This 68-residue minibinder has three helices and sits against a putative beta-lactamase-inhibitor-like PepSY-like domain-containing protein from Chitinophagaceae.

Target sequence: MKNTFFLICTGLMLTVGAQAQTKKKSASVKAKVSVPESVDASFKTNFAVAEGNKWSKNYTGNYVATFKNADSRTQVSEFNPAGIWVKSKTTFDVANPLPENITTAVQTKYAGSTINELEKVEIAGMTPYYRVKLTTADTKTKEIILNEEGSMVRL

Starting binder: ESEKYKKFIKKLIKIYYKIYKEGKKKGMSKEEIKKEIEKFDEEKLKENPENAPYFEFVLELMLNAIDD

Co-folded model of the target and the binder:
Amino acid sequence: MKNTFFLICTGLMLTVGAQAQTKKKSASVKAKVSVPESVDASFKTNFAVAEGNKWSKNYTGNYVATFKNADSRTQVSEFNPAGIWVKSKTTFDVANPLPENITTAVQTKYAGSTINELEKVEIAGMTPYYRVKLTTADTKTKEIILNEEGSMVRL
Amino acid sequence: ESEKYKKFIKKLIKIYYKIYKEGKKKGMSKEEIKKEIEKFDEEKLKENPENAPYFEFVLELMLNAIDD
Repeated sequence: MKNTFFLICTGLMLTVGAQAQTKKKSASVKAKVSVPESVDASFKTNFAVAEGNKWSKNYTGNYVATFKNADSRTQVSEFNPAGIWVKSKTTFDVANPLPENITTAVQTKYAGSTINELEKVEIAGMTPYYRVKLTTADTKTKEIILNEEGSMVRL
Repeated sequence: ESEKYKKFIKKLIKIYYKIYKEGKKKGMSKEEIKKEIEKFDEEKLKENPENAPYFEFVLELMLNAIDD
């Protein structure tokens, strides 16, 4: 099997701050990226209750929707030009209660730590996982990856 | 099929780990090695961008695994 490994580490930093742009509608309504009908239809099928969606196009030519999902959380979802969903990131508000399996797992591993950021990551063909940024009791910052059950994801 | 992405991910982890080991032998920091992996990724992106989402996951997973 002559599989060529293709890598995208696009630095989707846009996934972290998308909702933080709530200070103002910085993009005008005319600044919308034109998206193919297949991408728009796929978005509506996958995220029927989305609010406030803004489209952008990333370096690889994929289309990225930034919106409020059904739980009022900021979500970033990526589609290829053919309209196939490939990735989503959902940002949790750490000031609100977080999933108990995640908070329990973090406290078990890092007693006394504080969760600074929590993202749920969904990639086509994979089970969801959580990306956790935390500050330990001795003030070190760490990032860990947990599955839906709260277990550490390992090689 | 679903098994294909797992096989792809395992192969990618091996490539990244090789880059990491070679970089450590040269005295490179974790951040310098990360940048080398990102250069490799960028080059492969030009060939087949539809595989993009798996690469960020694999890099995150590998970097977490090497944090002793």

The binder's third helix makes most of the contacts. Its Pro53, Tyr54, Phe57 and Leu61 cover a largely nonpolar target surface that includes Val86, Ile123, Met126, Tyr129, Val153 and Leu155, while its Glu56 and Glu60 form salt bridges with target Lys87 and Arg131. From the first helix, Tyr5 meets target Gly125 and Met126, and Ile13 meets target Leu155. Binder Leu45 and Pro49 rest on target Thr60.

All structures and binding outcomes here are computer predictions, not measurements. Each step edits the reference, meaning the best design so far, and is compared with it.

## Step 1: positions 44 and 54

Q: Could Lys44His with Tyr54Trp give the binder a tighter hold on the target?

A: No, the predicted hold is looser, and the reference stays. Lys44, in the second helix, has no lasting target contact, whereas Tyr54 lies against target Ile123 and Met126 and hydrogen bonds to the Ala124 backbone. The variant cannot be placed reliably. Tryptophan's extra bulk and missing hydroxyl are plausible causes, but neither edit is tested alone.

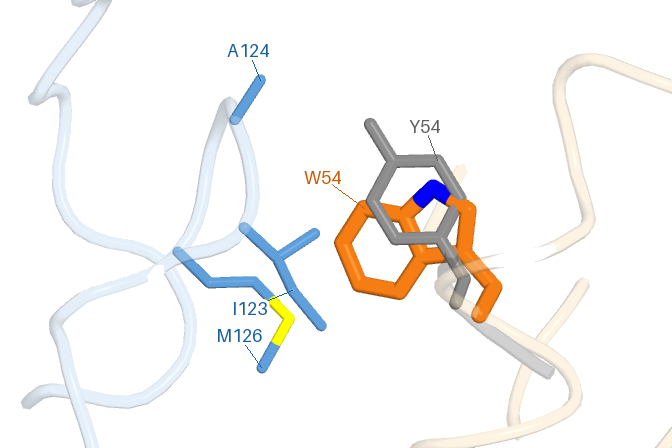
Tyr54Trp beside target Ile123, Ala124 and Met126, with the old side chain gray, the new one orange and target residues blue. Throughout, dashed lines are the polar contacts of just the one model drawn; only those that persist from model to model count as bonds in the text.

## Step 2: position 57

Q: Can you tell me whether Phe57Ile improves or worsens binding to the target?

A: It worsens predicted binding and is dropped. Phe57, in the third helix, rests on target Met126, Tyr129 and Val153. With isoleucine, no dependable pose emerges. Both are hydrophobic, so the patch probably needs the reach and flat face of the ring.

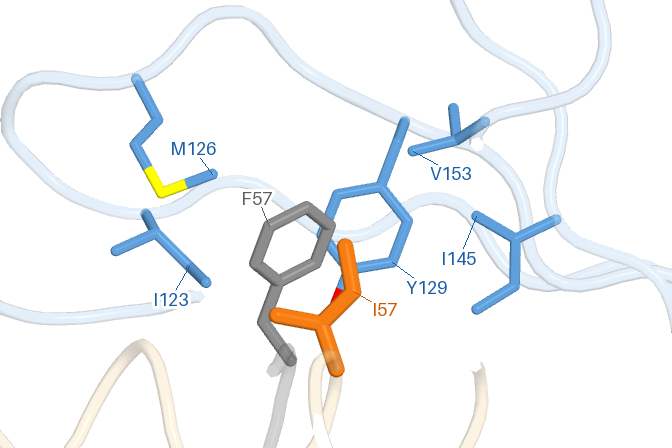
Phe57Ile among target Ile123, Met126, Tyr129, Ile145 and Val153.

## Step 3: position 64

Q: Give me a call on Asn64Ile: keep, cut, or indifferent?

A: Keep; predicted binding improves, and this becomes the reference. Asn64, late in the third helix, only grazes target residues Glu143 to Ile145. Isoleucine settles against Glu143 and Ile145, and a nonpolar side chain likely suits this strand surface better than an amide. The binder also adopts a different pose, so the gain may not be purely local.

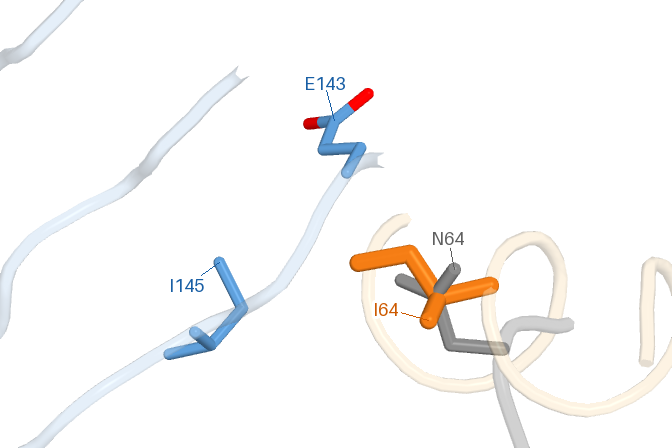
Asn64Ile near target Glu143 and Ile145, with the old binder laid onto the new pose.

## Step 4: position 60

Q: Is the Glu60Asp variant expected to bind less or more avidly than the reference?

A: Much less avidly, by prediction, so it is dropped. Glu60 lies against target Arg131 and Ile145 and forms a salt bridge with the arginine, despite the like charge of target Glu143 nearby. The aspartate variant has no trustworthy pose. It keeps the charge but is one carbon shorter, which suggests that reach matters here.

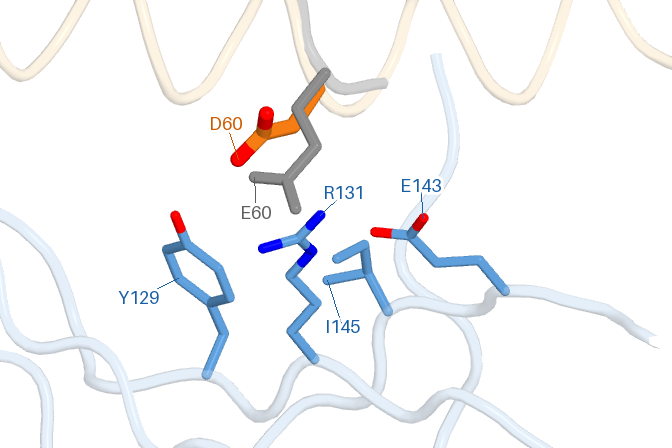
Glu60Asp near target Tyr129, Arg131, Glu143 and Ile145, with the variant laid onto the earlier pose.

## Step 5: position 1

Q: Could Glu1Asp tighten the binder's hold?

A: No, the predicted hold stays similar, and the reference stands. Neither residue makes a persistent target contact from the binder's N-terminus. The pose moves, but shortening this free side chain appears to cost nothing.

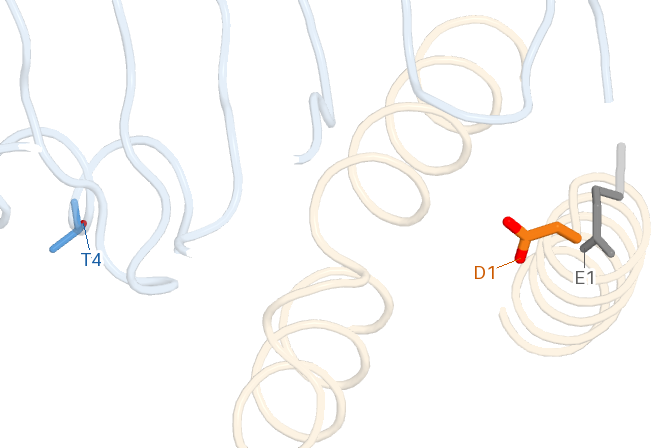
Glu1Asp, drawn with target Thr4.

## Step 6: position 45

Q: Does Leu45Ile improve or worsen binding?

A: It improves predicted binding greatly and becomes the reference. In the second helix, Leu45 only brushes target Tyr59, while isoleucine sits properly against this loop residue. The pose shifts, and binder Ala65 gains contact with target Leu155. Branching closer to the backbone may both fit the tyrosine better and help seat the distant end of the third helix.

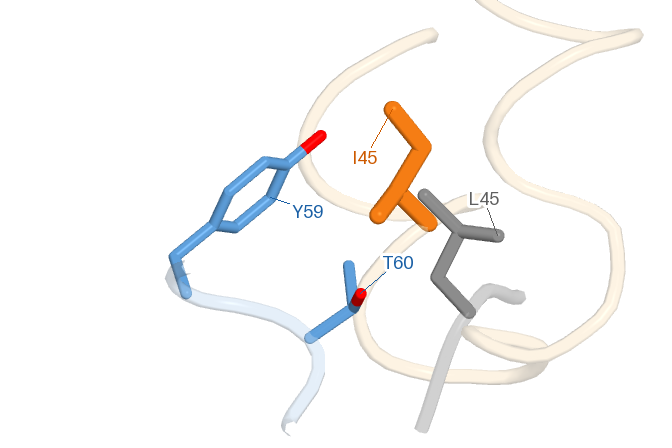
Leu45Ile beside target Tyr59 and Thr60.

## Step 7: positions 1 and 64

Q: What is your call on Glu1Met with Ile64Leu: keep, cut, or indifferent?

A: Cut; predicted binding worsens sharply. Glu1 skims target Gly125 and Met126, and methionine makes no lasting contact. Leu64 keeps target Glu143 and Ile145 but loses the contact Ile64 has with Ile144. As the pose shifts, binder Tyr17 meets target Leu155 and binder Ala65 leaves it. The more engaged position 64 is the likelier culprit, though the edits are not separated.

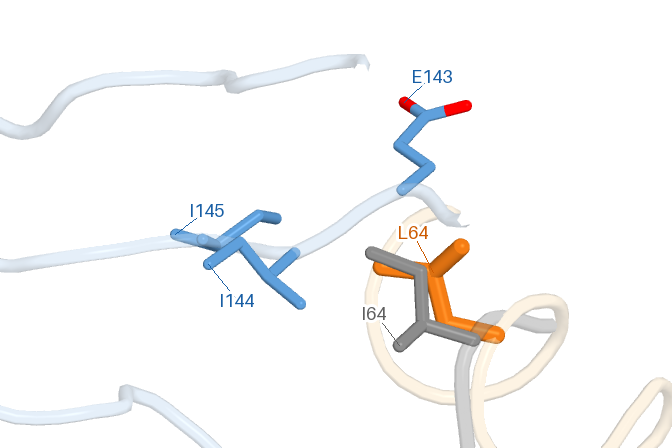
Ile64Leu against target Glu143, Ile144 and Ile145.

## Step 8: position 56

Q: Would the Glu56Thr variant bind less or more avidly than the reference?

A: Far less avidly in the model, so Glu56 stays. From the third helix, it hydrogen bonds to target Tyr59 and forms a salt bridge with Lys87. Threonine leans on Tyr59 and offers Lys87 only a hydrogen bond. The binder shifts: its Glu38 and Asp41 reach Tyr59 and its Tyr17 reaches Leu155, but its Tyr5, Ile45 and Tyr54 lose target Gly125, Tyr59 and Ile123, respectively. A long acidic side chain seems to hold the arrangement together.

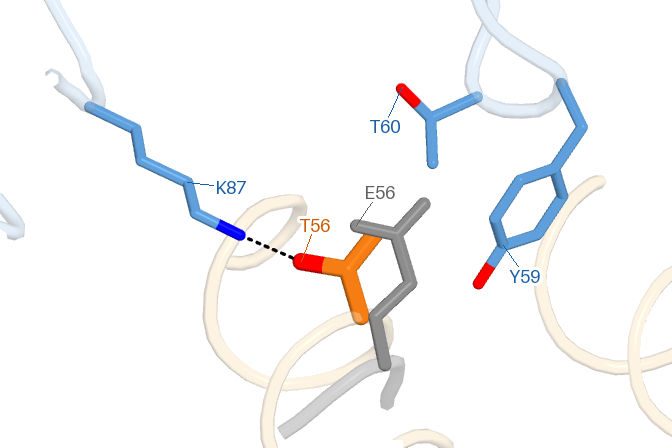
Glu56Thr near target Tyr59, Thr60 and Lys87.

## Step 9: position 53

Q: Could Pro53Tyr give a tighter hold on the target?

A: No, the predicted hold is much looser, and the edit is dropped. Pro53, early in the third helix, nestles against target Lys87 and Ile123. With tyrosine, the model finds no convincing placement. The large ring may not fit, and proline's backbone rigidity may also be missed.

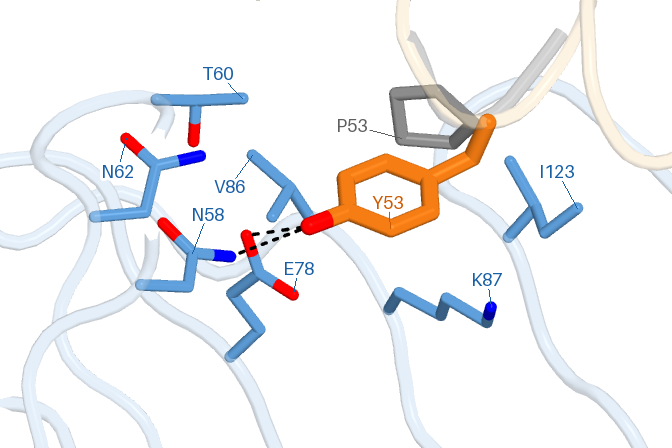
Pro53Tyr with surrounding target residues, including Thr60, Val86, Lys87 and Ile123.

## Step 10: positions 60 and 68

Q: Can you tell whether Glu60Asp with Asp68Val improves or worsens binding?

A: The pair greatly worsens predicted binding and is dropped. In a shifted pose, Asp60 keeps the salt bridge to target Arg131 but no longer lies against it. At the binder's C-terminus, valine gives up the salt bridge from Asp68 to target Lys142. Glu60Asp is harmful alone in step 4, so it may well explain the loss.

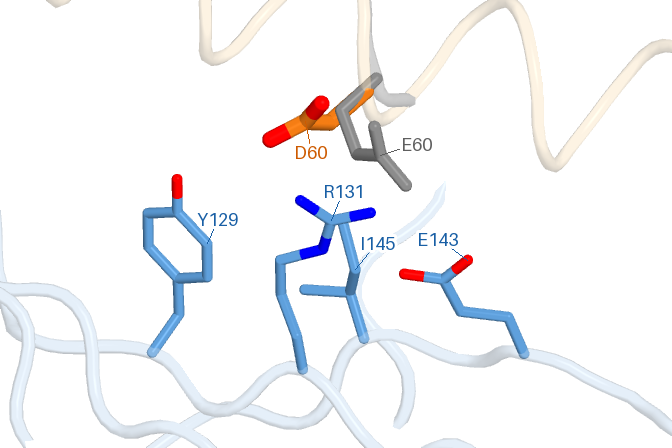
Glu60Asp near target Tyr129, Arg131, Glu143 and Ile145.

## Step 11: position 1

Q: Make a call on Glu1Ser: keep, cut, or indifferent?

A: Indifferent; predicted binding is flat, and Glu1 remains. Serine loses the faint contact with target Gly125 and Met126, and the pose moves. Neither that contact nor the terminal side chain's charge seems important.

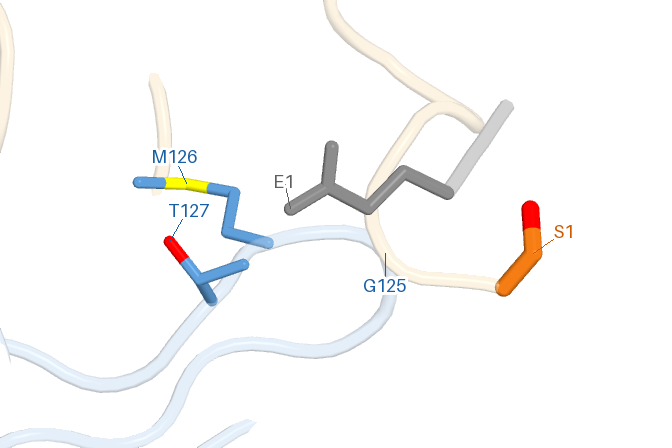
Glu1Ser near target Gly125, Met126 and Thr127.

## Step 12: position 60

Q: Is the Glu60Met variant expected to bind less or more avidly than the reference?

A: About equally avidly, by prediction, so the reference stands. Methionine gives up the salt bridge with target Arg131 but, in a shifted pose, lies against target Tyr129, Arg131 and Ile145. It also removes the like-charge pairing with target Glu143, and these effects may cancel. Taken with the aspartate results, this suggests that length and packing matter more here than charge.

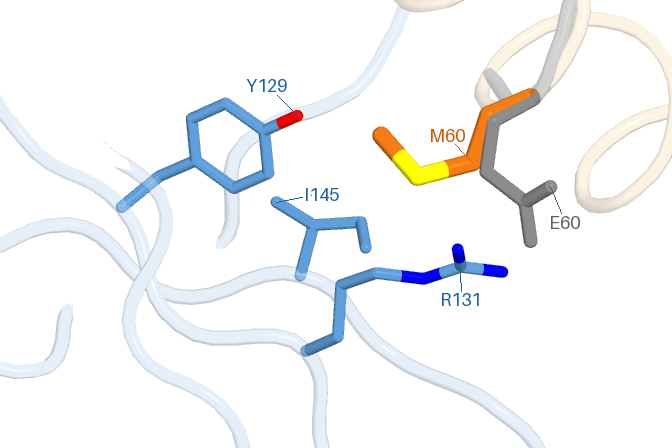
Glu60Met near target Tyr129, Arg131 and Ile145, with the old binder laid onto the new pose.

## Step 13: positions 5 and 48

Q: Could Tyr5Val with Asn48Gln strengthen the hold?

A: Yes, the predicted hold is tighter, and both edits enter the reference. Tyr5 covers target Gly125 and Met126, whereas valine touches only Gly125. Binder Ser2 now also meets Gly125 and forms a backbone-to-backbone hydrogen bond with it. Loop position 48 has no regular target contact before or after. The smaller valine may let the N-terminus approach the target loop, but neither edit can be credited alone.

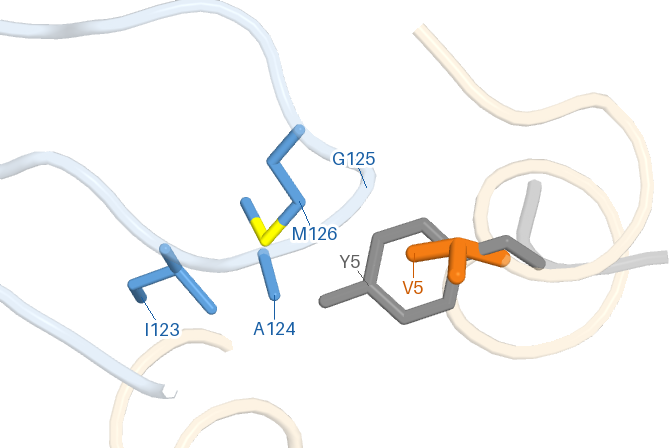
Tyr5Val beside target Ile123, Ala124, Gly125 and Met126.

## Step 14: position 57

Q: Can you tell me whether Phe57Val improves or worsens binding to the target?

A: It worsens predicted binding severely, so Phe57 stays. Valine keeps target Tyr129 but trades Met126 for Ile123. The binder shifts, bringing its Ile9 to target Met126 and its Ala52 to target Thr60, while its Glu56 nears the like-charged target Glu78. Binder Glu1 and Ser2 lose target Thr127 and Gly125. As with isoleucine, a short branched side chain apparently cannot replace the ring.

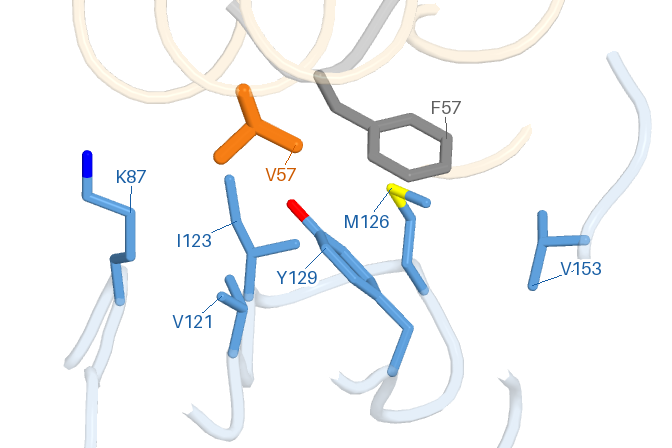
Phe57Val among target residues including Ile123, Met126, Tyr129 and Val153.

## Step 15: positions 49 and 56

Q: Give me a call on Pro49Asn with Glu56Asp: keep, cut, or indifferent?

A: Cut; predicted binding falls steeply. Asn49 preserves the loop's contact with target Thr60 and adds a hydrogen bond to its backbone. Asp56 retains the salt bridge with target Lys87 but loses the hydrogen bond to Tyr59. Binder Glu1 gains target Met126, while binder Ser2 and Ala65 lose their packing on Gly125 and Leu155. A need for length at position 56 would fit step 8, but losing proline's rigidity could also contribute.

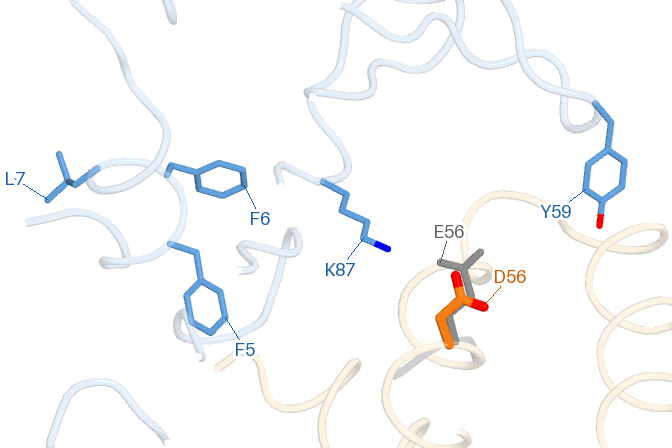
Glu56Asp with nearby target residues, including Tyr59 and Lys87.

## Step 16: position 68

Q: Would the Asp68Gln variant bind less or more avidly than the reference?

A: The prediction is about equally avidly, and Asp68 remains. The salt bridge to target Lys142 disappears, the pose moves, and glutamine only grazes target Arg154. A charge pair at the chain's end, probably exposed to water, seems to add little.

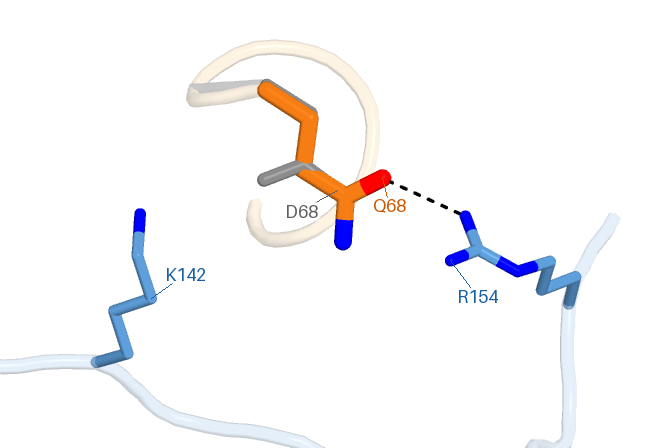
Asp68Gln near target Lys142 and Arg154.

## Step 17: position 13

Q: Could Ile13Val give the binder a firmer hold?

A: No, the predicted hold stays similar, and the reference is unchanged. Both side chains reach from the first helix to target Leu155, so isoleucine's extra carbon appears dispensable.

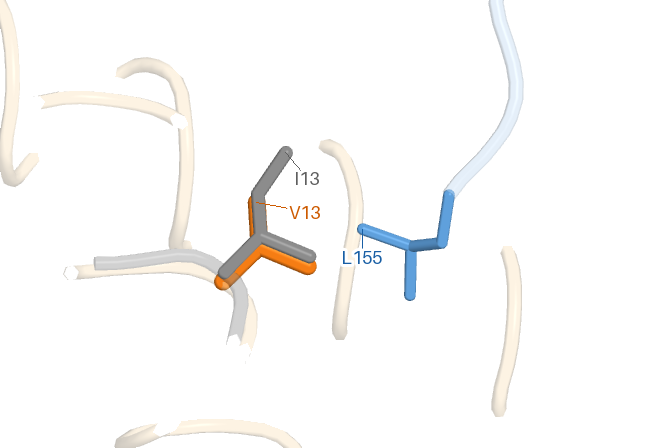
Ile13Val beside target Leu155.

## Step 18: position 50

Q: Can you tell me whether Glu50Gln improves or worsens binding?

A: Neither; it looks neutral in the model and is not carried forward. This loop position makes no sustained target contact with either side chain, which probably explains why removing its charge matters so little.

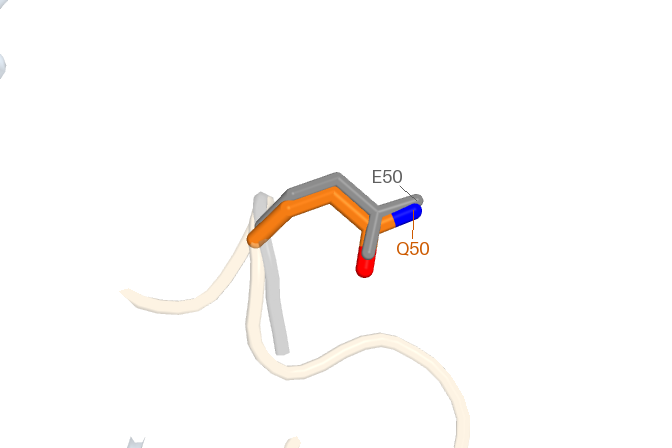
Glu50Gln, with no target residue close enough to be drawn.

## Step 19: positions 13 and 50

Q: What is your call on Ile13Val with Glu50Gln: keep, cut, or indifferent?

A: Indifferent; predicted binding is flat, and the reference stands. Val13 still touches target Leu155, and Gln50 stays clear of the interface. The edits are as neutral together as apart.

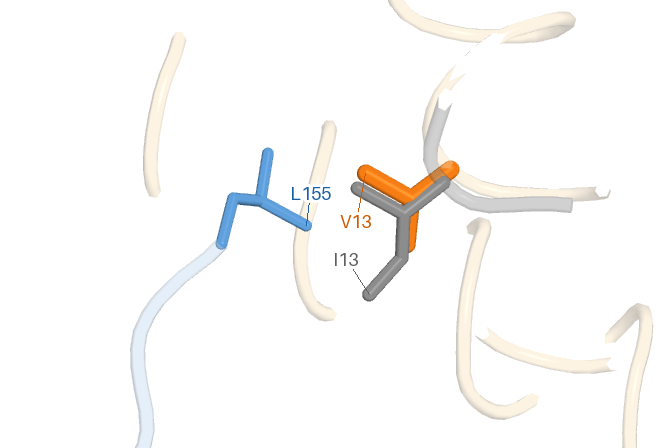
Ile13Val next to target Leu155.

## What the target favors

The best design comes from step 13 and carries Tyr5Val, Leu45Ile, Asn48Gln and Asn64Ile. Its predicted binding is far better than the starting design's, and its interface is modelled with confidence.

Final binder: ESEKVKKFIKKLIKIYYKIYKEGKKKGMSKEEIKKEIEKFDEEKIKEQPENAPYFEFVLELMLIAIDD

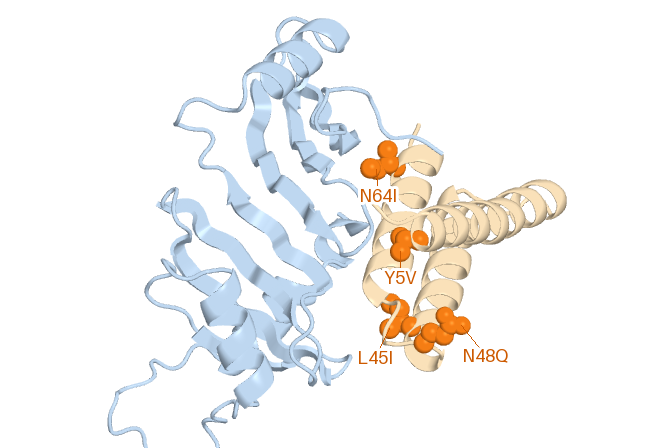
The final complex, with the target pale blue, the binder pale orange and the side chains that differ from the start as orange spheres.

The predictions favor an interface carried by the binder's third helix. They prefer compact Pro53 by target Val86 and Ile123, aromatic Phe57 on target Met126 and Tyr129, and a long acidic Glu56 linking target Tyr59 and Lys87. Position 60 needs reach toward target Arg131 and Ile145, which glutamate or methionine supplies. Tyr54 and Leu61 also sit in the interface, though the first is changed only in a pair and the second never.

On the flanks, the predictions favor isoleucine at 45 against target Tyr59 and at 64 against target Glu143 and Ile145. Valine at 5, beside target Gly125, is favored together with Gln48. Binder positions 1, 13, 50 and 68 tolerate the single edits tried.

The predictions argue against bulk at 53, short branched side chains at 57, and shortening at 56 or 60, where keeping a salt bridge does not ensure that predicted binding survives.